Interviewer: A loop phenylalanine, with its backbone open to hydrogen bonding, marks this site on human FDXACB1, ferredoxin-fold anticodon-binding domain-containing protein 1.

The target sequence is: LYPPCYVHDVSFWIDQKKGFDELEFHTVARAVSQDTIISIQFLSRFQHPKTQQVSLCYRLTYQTCDKALTQQQVASMQSQFRKEIQQHLYVIPR

The starting antibody Fv is: VH: QVQLVQSGAEVKKPGATVKISCKVSGYTFTDYYMHWVQQAPGKGLEWMGRVDPEDGETKYDPKFQGRVTITADTSTDTAYMELSSLRSEDTAVYYCARDYYGDISYWRYFDYWGQGTLVTVSS VL: DIVMTQSPDSLAVSLGERATINCKSSQSVLYSSDNKNYLAWYQQKPGQPPKLLIYWASTRESGVPDRFSGSGSGTDFTLTISSLQAEDVAVYYCQQYYSTWTFGQGTKLEQL

A model of the two together, with the target as the first chain:
């Protein structure tokens, strides 16, 4: 049997001139979750047809090896992660 | 029609400071990052740092951190690179280079280069 | 830092013959988010600045002759000049822009 895992998506608008630093995105994810995020998967790129703004969407998978995570713990990590990417990257969470 | 025109060659003594200019034309200066690259004699190319001319934000390679200052003057469409505490190993040609805008990536390649500025550091 | 290693350091090729220059990165330069290799090739003739030839490993810059081609993915890349011309004598550099900006040491291409 596999340990339970939690999946949450995050999407955000980027600053196209400054660009999106995917490596820093992974670094923030590891720091906020203390490595509980085991997978970060790019899902999609969306360009708004009227404003031309670009958003990206990633899927985060939370899991531990030997301790059960609660849904509340994961929701808290996800909320903090959304806050941290806005503070450390040129993004606005959706 | 894009042009990056650098200031002329310089001869400096050890311990001095050099400031090289890179004046742009043919595009909107604030739309693109400006990079600086060092090429020492018989050596390859080394990235020094970059500036966003719009807001002055910079990033420097650790090798040059503390000695290099990169700036942009939007009133004259000119970028500058200042290198202090010069040593003989700083003898090199210095290039400005524009990165390509229009990709979502933070990391970009260089599409236009200045003609280069030779700095010679000798006693 | 990602180390870029070119081979050979120098190479002599007869006019009309194929030249092949290799570039190896110490880690992958392929981003999954856009499926692109963040690898460029530059040509530098004596007394001139580098000139962009290839970006995203295989895309030719406008105005670059079609005898120049780039290939490879991940960590191993190749610049090929299918039929050497006299004006192709230069030093060639690969560059990664996956994380910061680092260049290979250069490959000097000479006419045999």
């Amino acid at each position: 049997l596999y340990p339970p895992c939690y999946v949450h998506d995050v999407s955000f608008w980027i600053d196209q001139k400054k660009g999106f630093d995917e490596l820093e995105f992974h670094t923030v994810a590891r720091a906020v979750s203390q490595d509980t995020i085991i997978s970060i998967q790019f899902l999609s790129r969306f360009q708004h047809p009227k404003t031309q703004q670009v958003s990206l969407c990633y899927r985060l998978t939370y899991q531990t090896c030997d301790k059960a995570l609660t849904q509340q713990q994961v929701a808290s990590m996800q909320s903090q992660f959304r806050k941290e990417i806005q503070q450390h990257l040129y993004v606005i969470p959706r | 029609q894009v042009q990056l025109v650098q200031s002329g060659a310089e001869v400096k003594k050890p311990g001095a400071t050099v400031k090289i200019s890179c004046k742009v034309s043919g595009y909107t200066f604030t739309d693109y990052y400006m990079h600086w690259v060092q090429q020492a004699p018989g050596k390859g190319l080394e990235w020094m740092g970059r500036v966003d001319p719009e807001d002055g934000e910079t990033k420097y390679d650790p090798k040059f951190q503390g000695r290099v200052t990169i700036t942009a003057d939007t009133s004259t469409d000119t970028a500058y690179m200042e290198l202090s505490s010069l040593r003989s190993e700083d003898t090199a040609v210095y290039y400005c280079a524009r990165d390509y805008y229009g990709d979502i990536s933070y990391w970009r390649y260089f599409d236009y280069w200045g003609q280069g500025t030779l700095v010679t550091v000798s006693s | 830092d990602i180390v870029m290693t070119q081979s050979p350091d120098s190479l002599a090729v007869s006019l009309g013959e194929r030249a092949t220059i290799n570039c190896k990165s110490s880690q992958s330069v392929l981003y999954s988010s856009d499926n692109k290799n963040y690898l460029a090739w530059y040509q530098q003739k004596p007394g001139q600045p580098p000139k962009l030839l290839i970006y995203w490993a295989s895309t030719r810059e406008s105005g670059v002759p079609d005898r120049f081609s780039g290939s490879g993915s991940g960590t191993d890349f190749t610049l090929t000049i299918s039929s050497l011309q006299a004006e192709d004598v230069a030093v060639y550099y690969c560059q990664q822009y996956y994380s910061t900006w680092t260049f290979g040491q250069g490959t000097k291409l000479e006419q045999l």

How do they meet?

Designer: Every structure and binding change here comes from computation on predicted interfaces, not from measurement. Numbering runs sequentially along each chain. Heavy-chain I104 and Y106 form backbone hydrogen bonds with that phenylalanine, target F20. Heavy-chain D52, E54, D55 and E57 form salt bridges to the target's K17 and K18 pair, while the light chain covers target E22, L23 and F42.

Interviewer: Could heavy-chain Y33N weaken the interaction?

Designer: Unlikely; predicted binding stays similar. The tyrosine rests against target K18, but the smaller asparagine has no reliable modelled placement, so contacts cannot explain the result. The starting design remains the incumbent, our best so far.

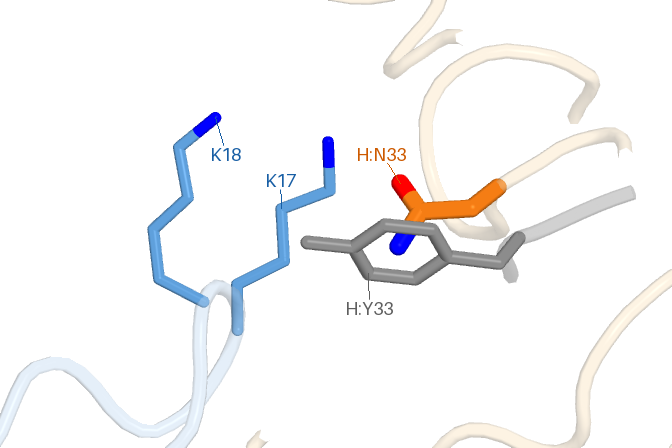
Heavy-chain Y33N beside target K17 and K18, with the old side chain gray, the new one orange and target residues blue. Only one of the repeated predictions is pictured each time, with dashes for its possible hydrogen bonds; the discussion ignores those that don't recur across predictions.

Interviewer: Label light-chain W101Y as a gain, a loss or neutral.

Designer: A predicted gain, and the new incumbent. Neither ring at this CDR-L3 position holds a steady target contact, so the effect may be indirect. Hydrogen bonds appear from heavy-chain D103 to target Q16 and light-chain S32 to target E22, while some contacts with target F20, D21 and L23 go.

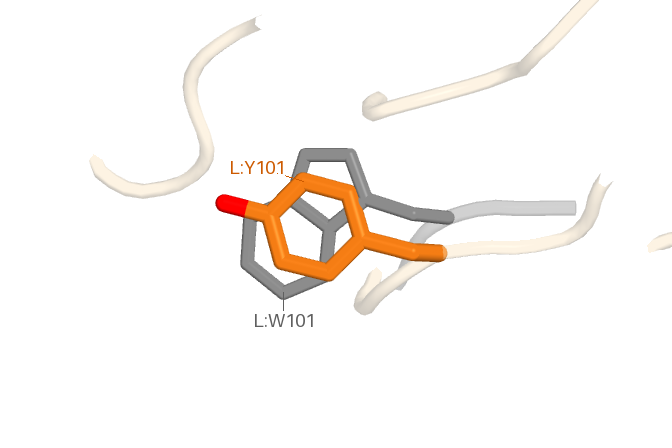
Light-chain W101Y, with no target residue near enough to draw.

Interviewer: Pick the word for heavy-chain I104W with Y106H: stronger or weaker?

Designer: Neither; about equal in the prediction. In CDR-H3, tryptophan keeps isoleucine's contacts with target I14 and F20 and also reaches Q16, R45 and V54. Histidine retains tyrosine's packing and adds bonds to the backbone of target K18 and F20. However, heavy-chain D103 loses its bond to target Q16 and its salt bridge to R45, perhaps cancelling the benefit. The incumbent stays.

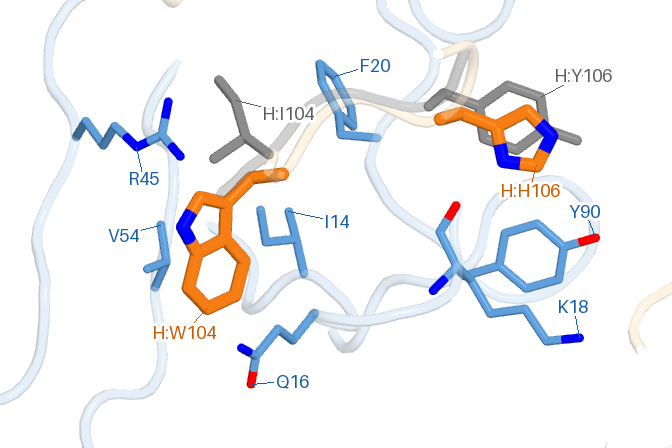
Heavy-chain I104W and Y106H among target I14, Q16, K18, F20, R45, V54 and Y90.

Interviewer: With light-chain S32T and Y101P, would you call the design stronger or weaker?

Designer: Slightly weaker, as modelled. Threonine keeps serine's hydrogen bond to target E22 and adds one through its backbone. Proline, like tyrosine, makes no steady contact, and heavy-chain D103 loses its bond to target Q16. Neither replacement can be blamed alone, and the pair is dropped.

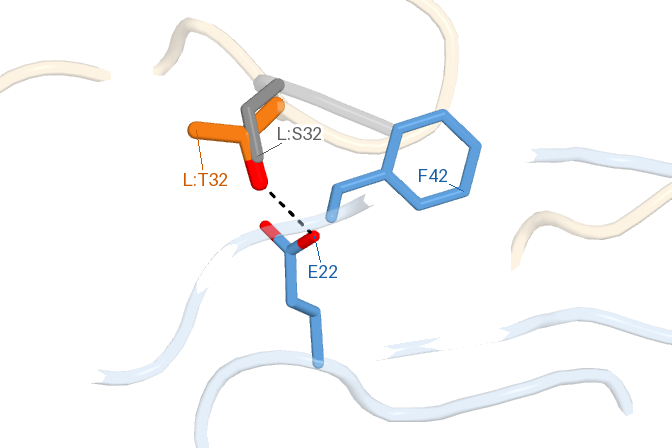
Light-chain S32T near target E22 and F42.

Interviewer: I wonder whether light-chain S99Y with Y101P makes a weaker binder.

Designer: Not weaker; slightly stronger by prediction. Serine only grazes target L23, whereas tyrosine lays its ring against that hydrophobic helix residue, which may help. Proline still has no lasting contact, and its share is unresolved. The hydrogen bond to target E22 shifts from light-chain S32 to S33. Both replacements carry forward.

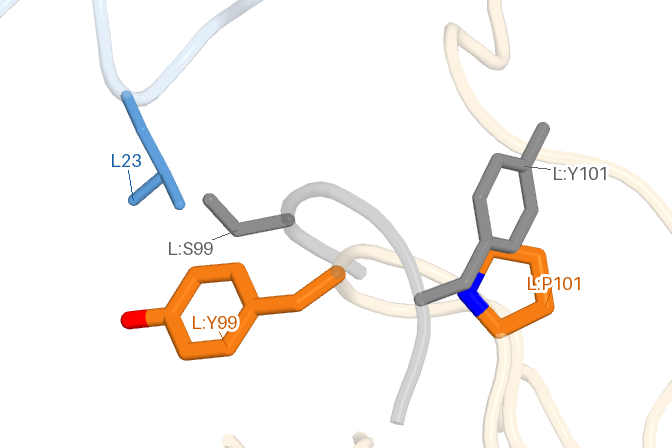
Light-chain S99Y and Y101P with target L23.

Interviewer: Would swapping the incumbent for a design with light-chain S33F and Y99S improve our hit?

Designer: Yes, a predicted improvement, and both are kept. In CDR-L1, serine 33 hydrogen-bonds to target E22 and touches F42; phenylalanine gives up the bond and lies against both. Since light-chain position 99 largely lets go of target L23, the new ring is the likelier cause, though this design does not isolate it.

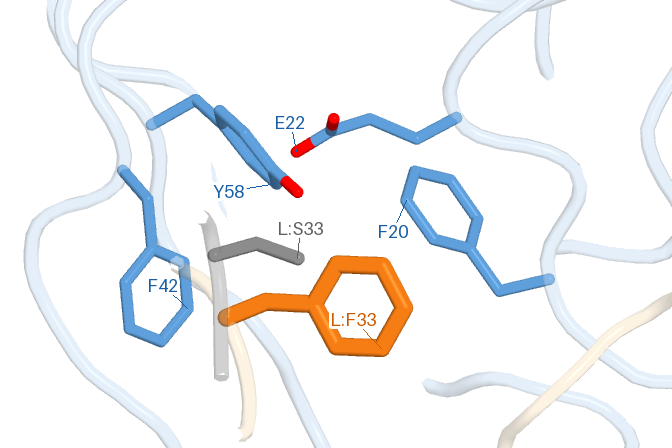
Light-chain S33F among target F20, E22, F42 and Y58.

Interviewer: Could light-chain F33S with S99D weaken the interaction?

Designer: Yes, it is expected to weaken it greatly. The ring against target E22 and F42 goes, and a charge replaces the serine beside target L23. Aspartate may suit that hydrophobic and acidic neighborhood poorly, but the modelled arrangement is too uncertain to say. The incumbent stands.

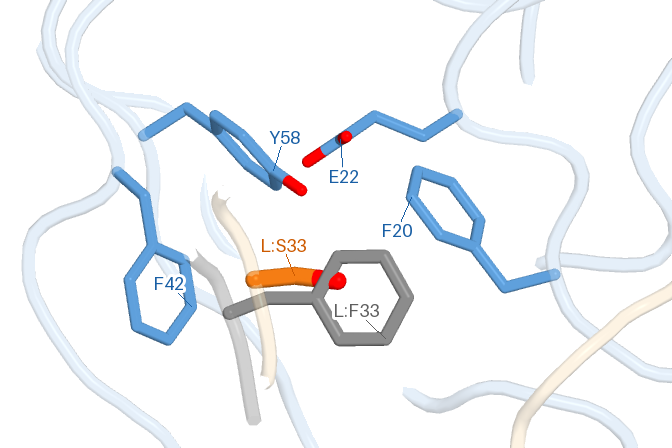
Light-chain F33S with target F20, E22, F42 and Y58.

Interviewer: Gain, loss or neutral for light-chain F33S with T100H?

Designer: A computed loss, so neither is kept. Serine hydrogen-bonds to target E22 and still touches F42, while neither threonine nor histidine engages the target steadily. Heavy-chain I104 also leaves target L56. The polar bonds apparently fail to make up for the ring's packing.

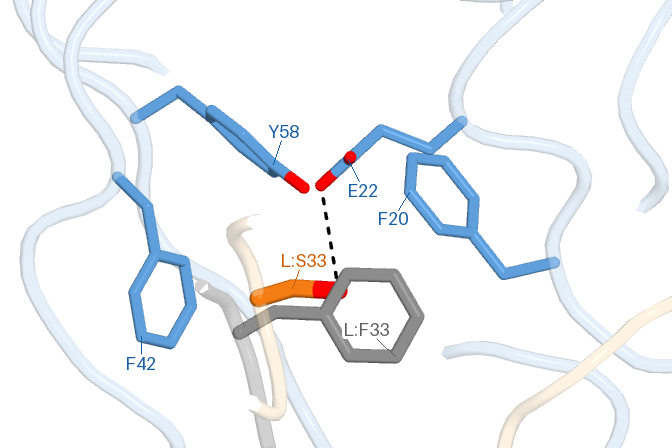
Light-chain F33S beside target F20, E22, F42 and Y58.

Interviewer: Which word fits light-chain S32G with F33S: stronger or weaker?

Designer: Weaker, in the prediction. Glycine loses serine's faint contact with target E22, and light-chain position 33 again trades its ring for a hydrogen bond. The heavy chain also sheds packing against target K18, L56 and Y90. The recurring F33S looks suspect, and the incumbent remains.

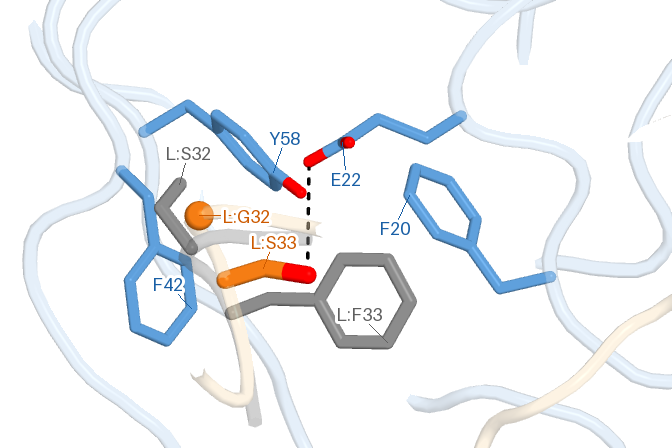
Light-chain S32G and F33S near target F20, E22, F42 and Y58.

Interviewer: If light-chain F33V is made alone, is the result stronger or weaker?

Designer: Predicted weaker, and set aside. Valine reaches target F42 but no longer E22. Heavy-chain I104 loses target L56, and light-chain Y98 loses target L23. Hydrophobicity alone seems insufficient here.

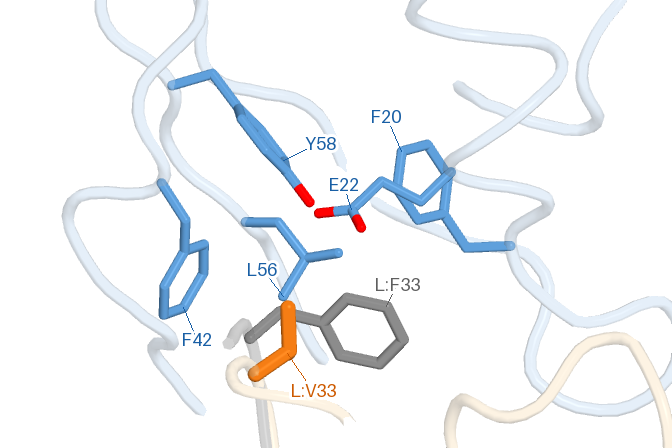
Light-chain F33V among target F20, E22, F42, L56 and Y58.

Interviewer: Can you tell me whether light-chain F33P makes a weaker binder?

Designer: Not weaker; predicted stronger, in fact, and it becomes the incumbent. Proline keeps target F42 and exchanges E22 for L56, settling against hydrophobic strand residues. Heavy-chain I104 shifts from target L56 to R45, and heavy-chain Y106 regains its backbone bond with target F20. Since similarly sized valine fares worse, proline's ring shape or backbone rigidity may be what matters.

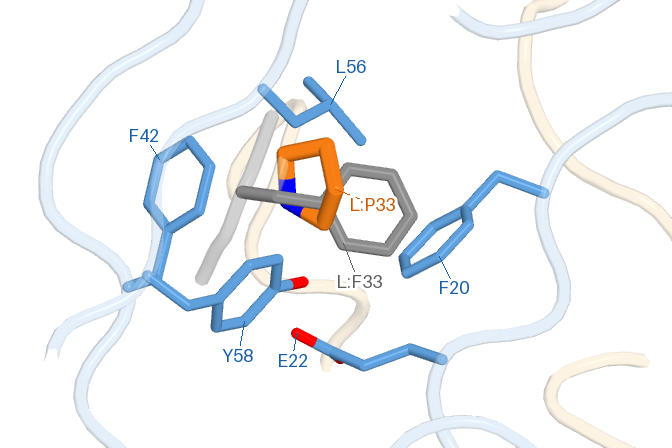
Light-chain F33P among target F20, E22, F42, L56 and Y58.

Interviewer: Would adopting light-chain Q27E with P33S improve on the incumbent?

Designer: No, a large predicted setback. Serine touches target F42 and bonds to E22 through its backbone, but lacks proline's contact with target L56. Glutamate loses glutamine's slight touch on target L23. Removing proline plausibly costs much, though the added charge may contribute. Neither is retained.

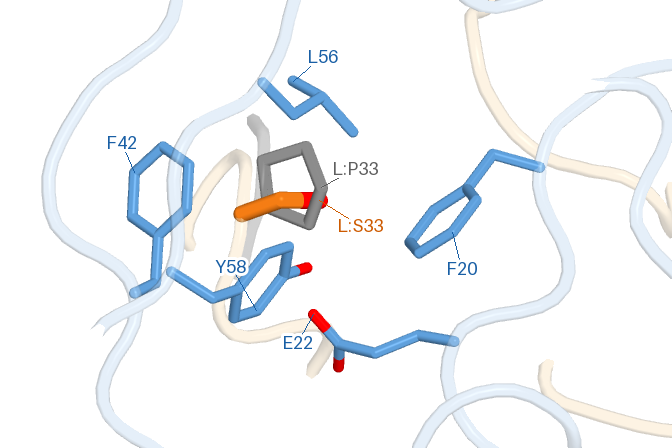
Light-chain P33S with target F20, E22, F42, L56 and Y58.

Interviewer: Could heavy-chain R50W and G102P, together with light-chain W56Y and S99A, weaken the interaction?

Designer: Unlikely; they are predicted to strengthen it, and all carry forward. Alanine sits against target L23, as serine does in the incumbent. The other positions have no steady target contact before or after, though heavy-chain I104 recovers target L56. The contacts explain little, and no single replacement earns the credit.

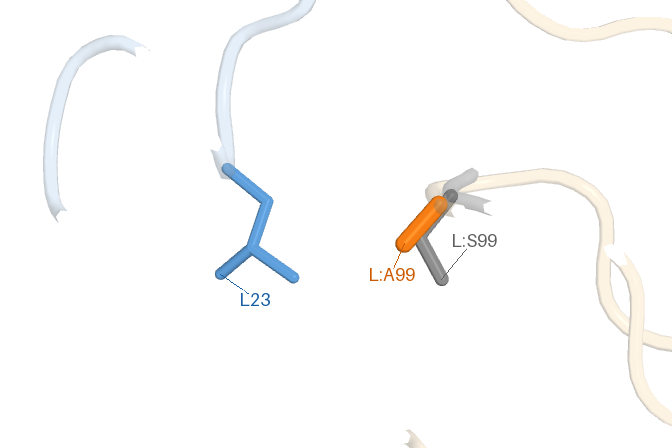
Light-chain S99A beside target L23.

Interviewer: How would you label heavy-chain W50R with V51I: gain, loss or neutral?

Designer: Neutral, as computed, so the incumbent stays. Arginine just brushes target K18, where tryptophan has no steady contact, and neither valine nor isoleucine engages the target. This suggests the tryptophan is not essential to the preceding gain.

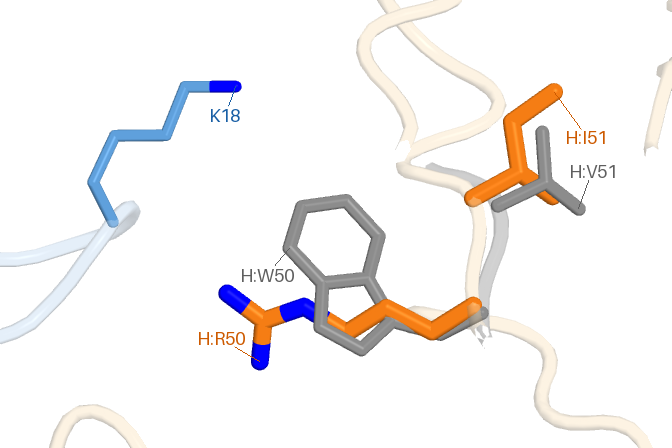
Heavy-chain W50R and V51I near target K18.

Interviewer: Which design comes out best overall?

Designer: The one carrying heavy-chain R50W and G102P with light-chain S33P, W56Y, S99A and W101P. Its predicted binding is far better than the starting design's, and its interface is confidently modelled.

Its sequence is: VH: QVQLVQSGAEVKKPGATVKISCKVSGYTFTDYYMHWVQQAPGKGLEWMGWVDPEDGETKYDPKFQGRVTITADTSTDTAYMELSSLRSEDTAVYYCARDYYPDISYWRYFDYWGQGTLVTVSS VL: DIVMTQSPDSLAVSLGERATINCKSSQSVLYSPDNKNYLAWYQQKPGQPPKLLIYYASTRESGVPDRFSGSGSGTDFTLTISSLQAEDVAVYYCQQYYATPTFGQGTKLEQL

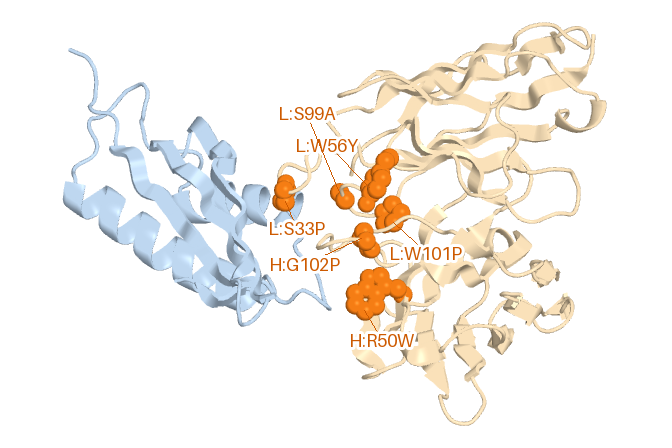
The whole final complex, with the target pale blue, the binder pale orange and side chains that differ from the start as orange spheres.

Interviewer: What does this target want from a binder?

Designer: The favored predictions retain acidic heavy-chain residues at 52, 54, 55 and 57 around target K17 and K18, plus heavy-chain D103 against target R45, although no design varies these. Heavy-chain 104 and 106 pair with the backbone of target F20, with a hydrophobic side chain at the first and an aromatic at the second. Tryptophan and histidine together bring no advantage there.

At light-chain 33, the predictions favor proline against target F42 and L56, followed by phenylalanine. Light-chain S32 and Y98 supply hydrogen bonds to target E22, and a small, uncharged residue at light-chain 99 suffices beside target L23. The predictions argue against serine or valine at light-chain 33 and, less certainly, against acidic residues at light-chain 27 or 99, which appear only alongside a return to that serine.